# Editing a minibinder against a Rothia nasimurium DUF559 protein

The target is a DUF559 domain-containing protein from Rothia nasimurium, possibly just one domain of it.

Target sequence: MSPYAESPGETLLRLILIDAGLPEPAEQVEVTVSGLRFRLDLAYPNQMVALEFDGEVKYESFGPRQDSEWSERRRESLLQNSGWTVRRYRWVDLMTRRAEIVAEIRYLLNR

Starting 64-residue binder: SSRRDEIERAIKEIRDEIKELRERIPRLKARGKGAGEIIEAIEEQIKAAEDALKYAFRLKRRAQ

Structure prediction before any mutation:
Amino acid sequence: MSPYAESPGETLLRLILIDAGLPEPAEQVEVTVSGLRFRLDLAYPNQMVALEFDGEVKYESFGPRQDSEWSERRRESLLQNSGWTVRRYRWVDLMTRRAEIVAEIRYLLNR
Amino acid sequence: SSRRDEIERAIKEIRDEIKELRERIPRLKARGKGAGEIIEAIEEQIKAAEDALKYAFRLKRRAQ
């Protein structure tokens, strides 16, 4: 795996958007919010839309999972308080709801 | 870059990820302790990635 490889779900999401004629999202976008740096896997920075794929089984780490969930909620809150719209998709979403995802993102990019 | 180039890049990325996921399973089985749920999750990811690869090949055919 290259050091910059996305998960297959992020790659599929990018393909879905490109196939639908939406602009290609930026990859690996760094943002600073409240003095903290975050890396967004896919984003449209001009519209402040962040797209994330949630494909890993977080409770399967052999450490406390509550820290991971707490950190994710805090990260999302910081991003949203800065004006970012964050959308998270799972495998089932990408496999069964592609047209709905495209419509939602098209709306967010043109609001 | 061209739409064809983007599809080819995605196919390569998906193939590489499937290979890496498959390589994790024997290592987890060799450890033996508590790995069953993780292996099941990896197998689900492989199946989903294989479906994504089929979709990417369909896009490649249409781009030709």

The site spans two helical stretches of the target, P8 to D19 and W91 to R98, and loop residues E24 and G55 to S61. The binder faces it with two helices. Every structure and binding outcome here is a computational prediction, not a measurement. Each mutant is compared with the template, the best design so far.

## 1. Y55->N

Binder Y55, in helix 2, packs against target L12, I16 and R98. What does asparagine do there?

The mutant is predicted to bind worse and is dropped. It cannot be placed reliably on the target, perhaps because a short polar group covers this largely nonpolar patch poorly.

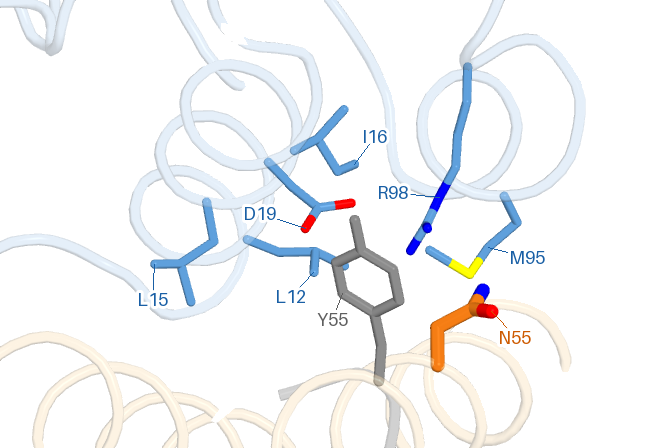
Y55->N near target L12, I16 and R98, with the old side chain gray, the new one orange and target residues blue. In every panel, a dashed line is a polar contact in that particular model; some don't hold up in repeat predictions, and the text doesn't count them.

## 2. Q45->E

Binder Q45, in helix 2, only grazes target G55, E56 and W91. What follows if it becomes an acid?

The mutant ranks far better and becomes the template. E45 packs against target V57 and W91, and hydrogen-bonds to W91 and the E56 backbone. These bonds may help seat the binder at this stage, as helix 1 also gains contacts.

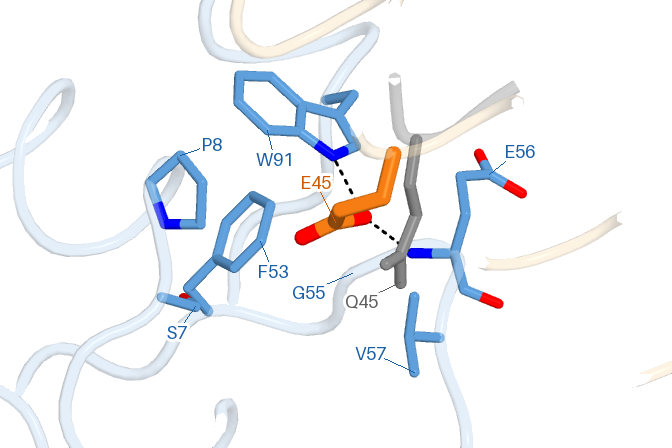
Q45->E near target E56, V57 and W91.

## 3. E13->G + A48->I

Binder E13, in helix 1, pairs with target R14 but lies near the acidic E27, while binder A48 touches target W91. How do glycine and isoleucine compare?

A stronger binder is expected, and both edits are kept. The pose shifts, G13 makes little contact, and I48 reaches target W91, V92 and M95. Broader hydrophobic packing or lost repulsion could be responsible.

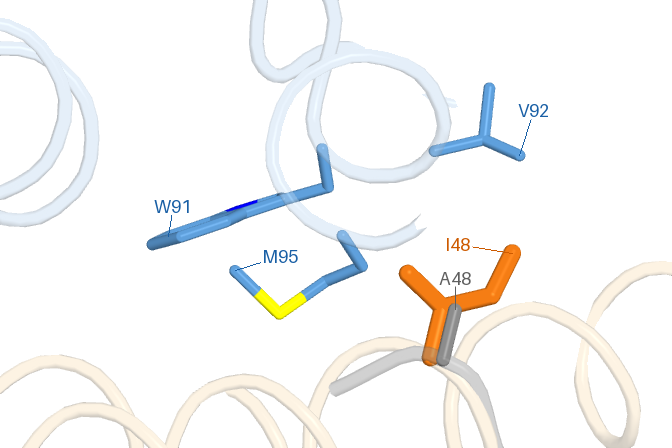
A48->I near target W91, V92 and M95, with the old binder laid onto the new pose.

## 4. A49->R + Y55->L

In helix 2, binder A49 has no lasting contact, and Y55 covers target L12, I16, M95 and R98. What do arginine and leucine bring?

This mutant is predicted to bind better and becomes the template. R49 lies against target W91 and hydrogen-bonds to the G55 backbone, while L55 retains target I16 and R98. Arginine's new contacts may help, but neither edit is isolated.

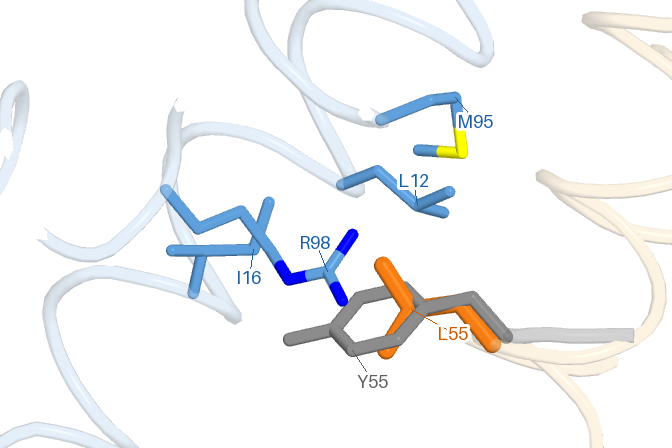
Y55->L near target L12, I16, M95 and R98.

## 5. E45->D + R49->L

Binder E45 now touches target V57, and binder R49 engages target G55 and W91. What happens with shorter side chains?

The ranking is essentially unchanged, so the template stays. L49 keeps target W91, and D45 hydrogen-bonds to the backbone of target K58 and Y59, possibly offsetting the lost G55 bond.

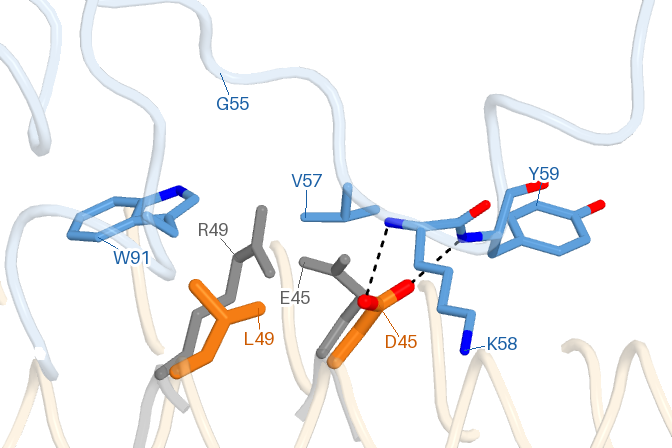
E45->D + R49->L near target G55, V57, K58, Y59 and W91.

## 6. A10->H + R49->I

Binder A10, in helix 1, sits against target P8 and T11, and binder R49 meets target G55 and W91. How do histidine and isoleucine fare?

The mutant is expected to be a far weaker binder and is discarded. No dependable pose emerges. Since leucine was tolerated at 49, crowding by H10 is the likelier cause, though unproven.

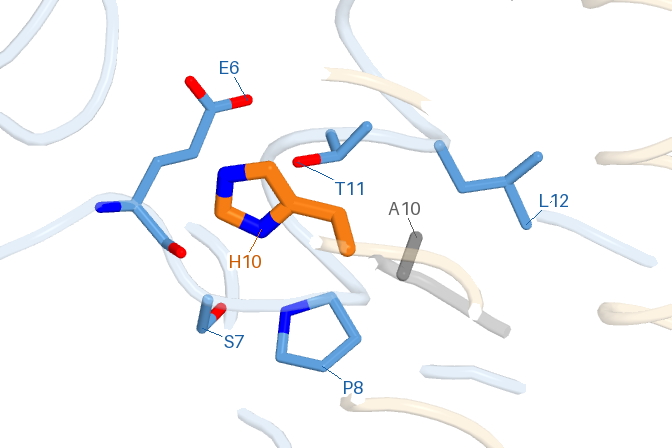
A10->H near target P8, T11 and L12.

## 7. A10->V + R24->E

Binder A10 touches target P8 and T11, and binder R24 forms a salt bridge with target E60. What do valine and a charge reversal do?

Predicted binding holds about level, and neither edit is kept. V10 packs against target T11 and L12, while binder E24 merely brushes target Y59. Valine apparently fits, and the bridge seems dispensable.

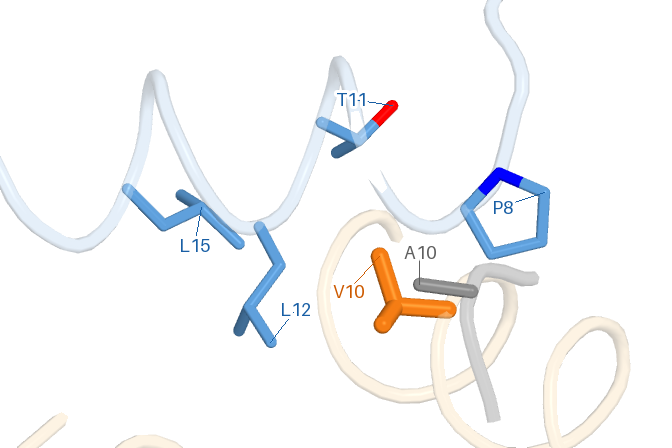
A10->V near target P8, T11 and L12.

## 8. I7->A

Binder I7, in helix 1, rests on target L15. What does trimming it do?

The mutant ranks about the same and is set aside. A7 hardly reaches target L15, but binder E6 now packs there, which may compensate.

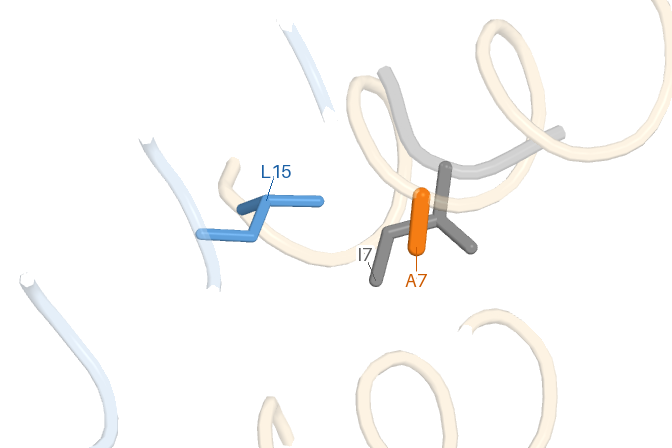
I7->A near target L15.

## 9. E17->L + I48->V

Binder E17 hydrogen-bonds to target W91, and binder I48 covers target W91, V92 and M95. How do leucine and valine compare?

No real change in binding is predicted, and the template stands. L17 makes little contact, while V48 keeps target W91 and M95. Neither the hydrogen bond nor the V92 contact looks essential.

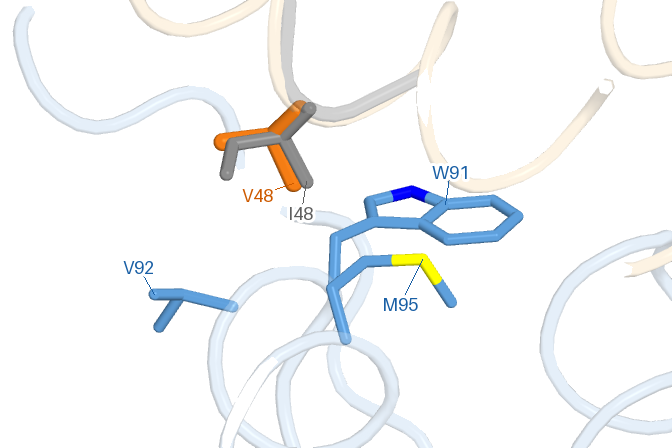
I48->V near target W91, V92 and M95.

## 10. I38->Y

Binder I38, in helix 2, skims target Y59. What does an aromatic ring do here?

The mutant ranks level with the template, which is retained. Y38 does pack against target Y59, so extra contact with this loop seems to add little.

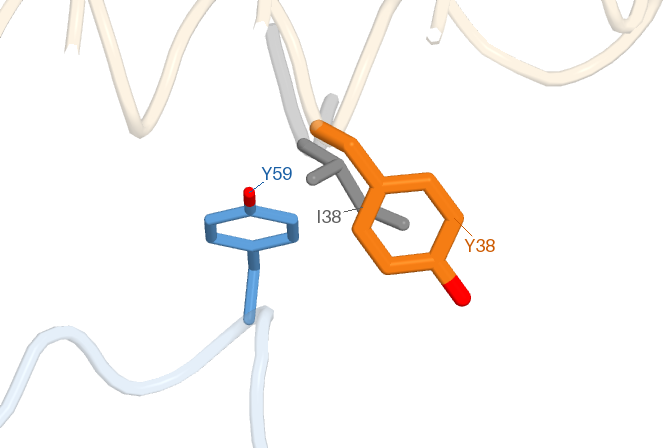
I38->Y near target Y59.

## 11. I7->R + G13->S

Binder I7 packs against target L15, and binder G13 grazes target P8. What follows from arginine and serine?

Far worse binding is predicted, and the mutant is dropped. S13 touches target P8, R7 finds no stable partner, and the salt bridge from binder R62 to target D19 disappears. A long charged chain may suit the leucine surface poorly, though serine could contribute.

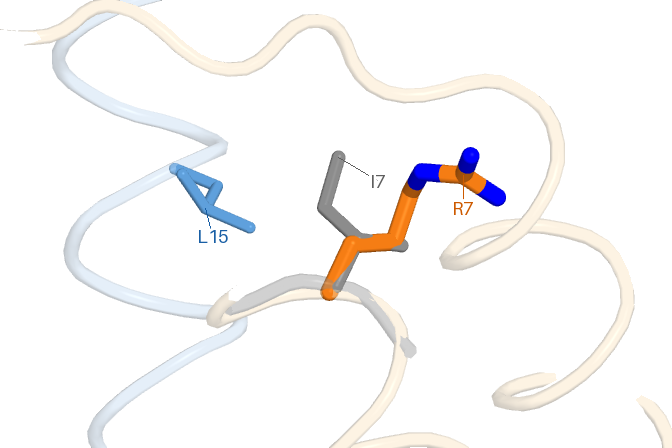
I7->R near target L15.

## 12. A10->K + R58->Q

Binder A10 sits on target P8 and T11, and binder R58 lies near the like-charged target R98. How do lysine and glutamine fare?

This mutant ranks far worse and is not kept. K10 retains both contacts and hydrogen-bonds to the backbone of target E6, while Q58 makes no steady contact. These contacts do not explain the drop, but together with histidine it suggests that position 10 has little room.

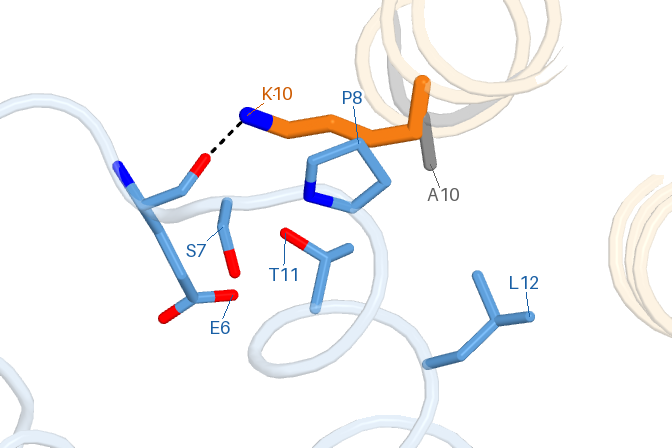
A10->K near target E6, P8 and T11.

## 13. E17->Q

Binder E17 accepts a hydrogen bond from target W91. What does the neutral amide do?

A binder of similar strength is expected, so the template stays. Q17 only grazes target P8 and W91, again suggesting that the bond is optional.

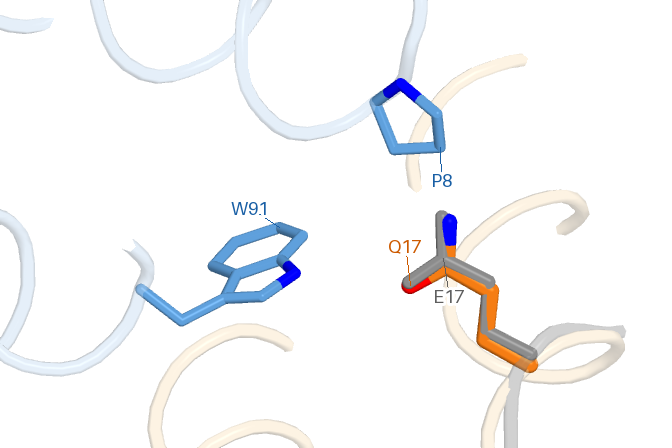
E17->Q near target P8 and W91.

## 14. E6->S + L59->M

Binder E6 forms a salt bridge with target R14, and binder L59 touches target D19. What do serine and methionine change?

The ranking barely moves, and neither edit carries forward. S6 hydrogen-bonds to target R14, and M59 packs against target L15 and I16, plausibly an even trade.

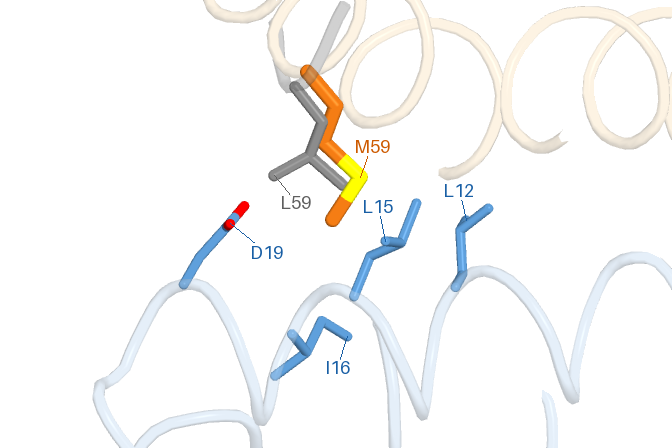
L59->M near target L15, I16 and D19.

## 15. E6->Y + E45->Q

Binder E6 pairs with target R14, and binder E45 touches target V57. What happens when both become neutral?

A weaker binder is expected, and the mutant is discarded. Q45 keeps target V57. Y6 packs against target R14 and L15 and hydrogen-bonds to E24, while binder R3 loses its L15 and E24 contacts. The ring may displace R3, though the edits are not separated.

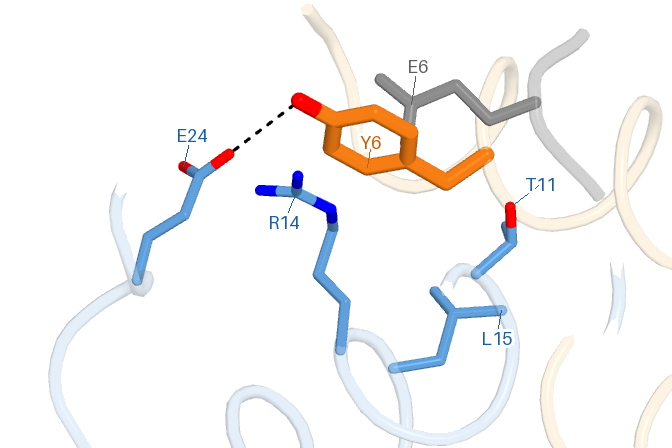
E6->Y near target R14, L15 and E24.

## 16. G13->M + R31->H

Binder G13 and R31 lightly touch target P8 and S61, respectively. How do methionine and histidine compare?

The mutant is predicted to bind about as well and is set aside. M13 packs against target S7 and P8, and H31 has no lasting contact. Position 13 apparently has room, which points to R7 as the problem in mutant 11.

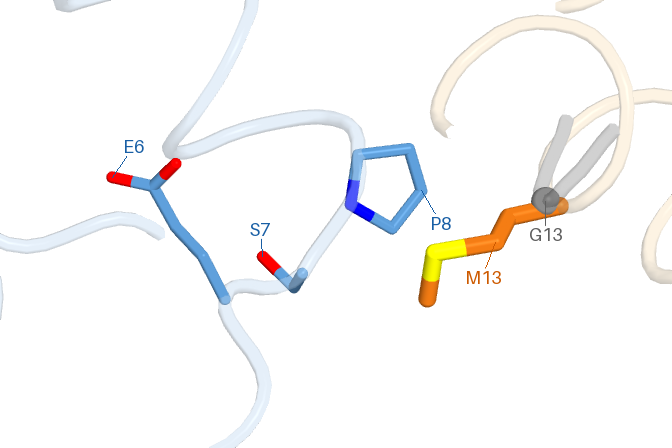
G13->M near target S7 and P8.

## 17. I38->K + E45->Q

Binder I38 skims target Y59, and binder E45 rests on target V57. What do lysine and glutamine do?

The two designs rank alike, and the template remains. K38 packs against target Y59, and Q45 keeps V57. The acid at 45, despite its early benefit, seems unnecessary in this template, making Y6 the likelier problem in mutant 15.

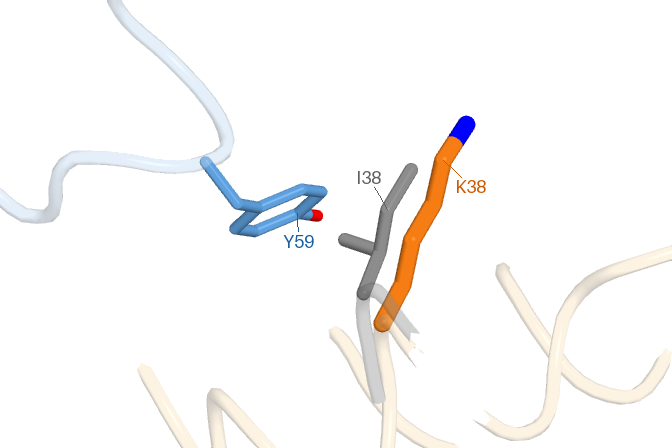
I38->K near target Y59.

## 18. E50->Q + L55->Y

Binder E50 has no steady target contact, and binder L55 touches target I16 and R98. What do glutamine and a restored tyrosine do?

Predicted binding is about unchanged, so the template stays. Q50 remains uninvolved, and Y55 adds target L12 and M95. Either leucine or tyrosine seems to serve, suggesting that R49 drove the gain in mutant 4.

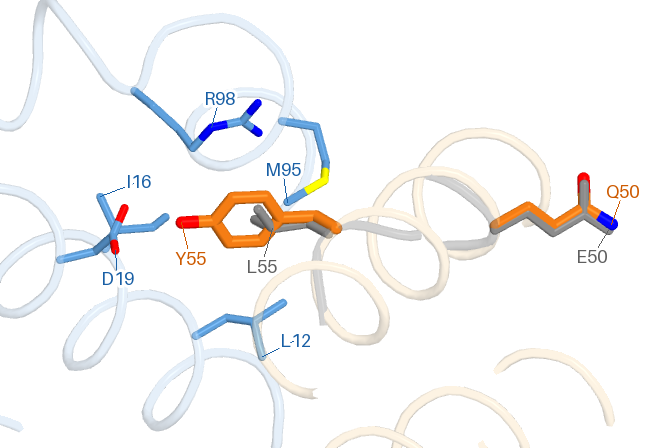
L55->Y + E50->Q near target L12, I16, M95 and R98.

## The resulting design

The best design is mutant 4, carrying E13->G + Q45->E + A48->I + A49->R + Y55->L. It ranks far better than the start, with a confidently predicted interface.

Final sequence: SSRRDEIERAIKGIRDEIKELRERIPRLKARGKGAGEIIEAIEEEIKIREDALKLAFRLKRRAQ

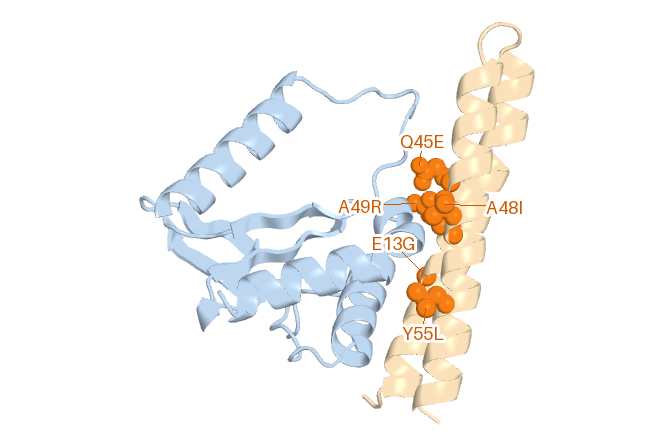
The final complex, with the target pale blue, the binder pale orange and side chains that differ from the start as orange spheres.

## What this target wants from a binder

The predictions favor nonpolar packing around target W91 and M95, supplied by binder I14, I48 and A52, with valine also tolerated at 48. Binder 55 needs a sizable hydrophobic side chain, leucine or tyrosine, against target I16 and R98. Binder 49 suits a chain that reaches target W91: arginine, or leucine alongside D45. At binder 45, beside target V57, glutamate helped greatly at first, while aspartate and glutamine were tolerated in later pairs.

In helix 1, the predictions favor alanine or valine at 10, against target T11, and a nonpolar residue at 7, facing target L15. Glutamate or serine at 6 can engage target R14. Binder positions 13, 17, 24 and 38 appear permissive.

Avoid asparagine at binder 55. Histidine or lysine at 10, arginine at 7 and tyrosine at 6 also look unfavorable, although each was tried only alongside another edit.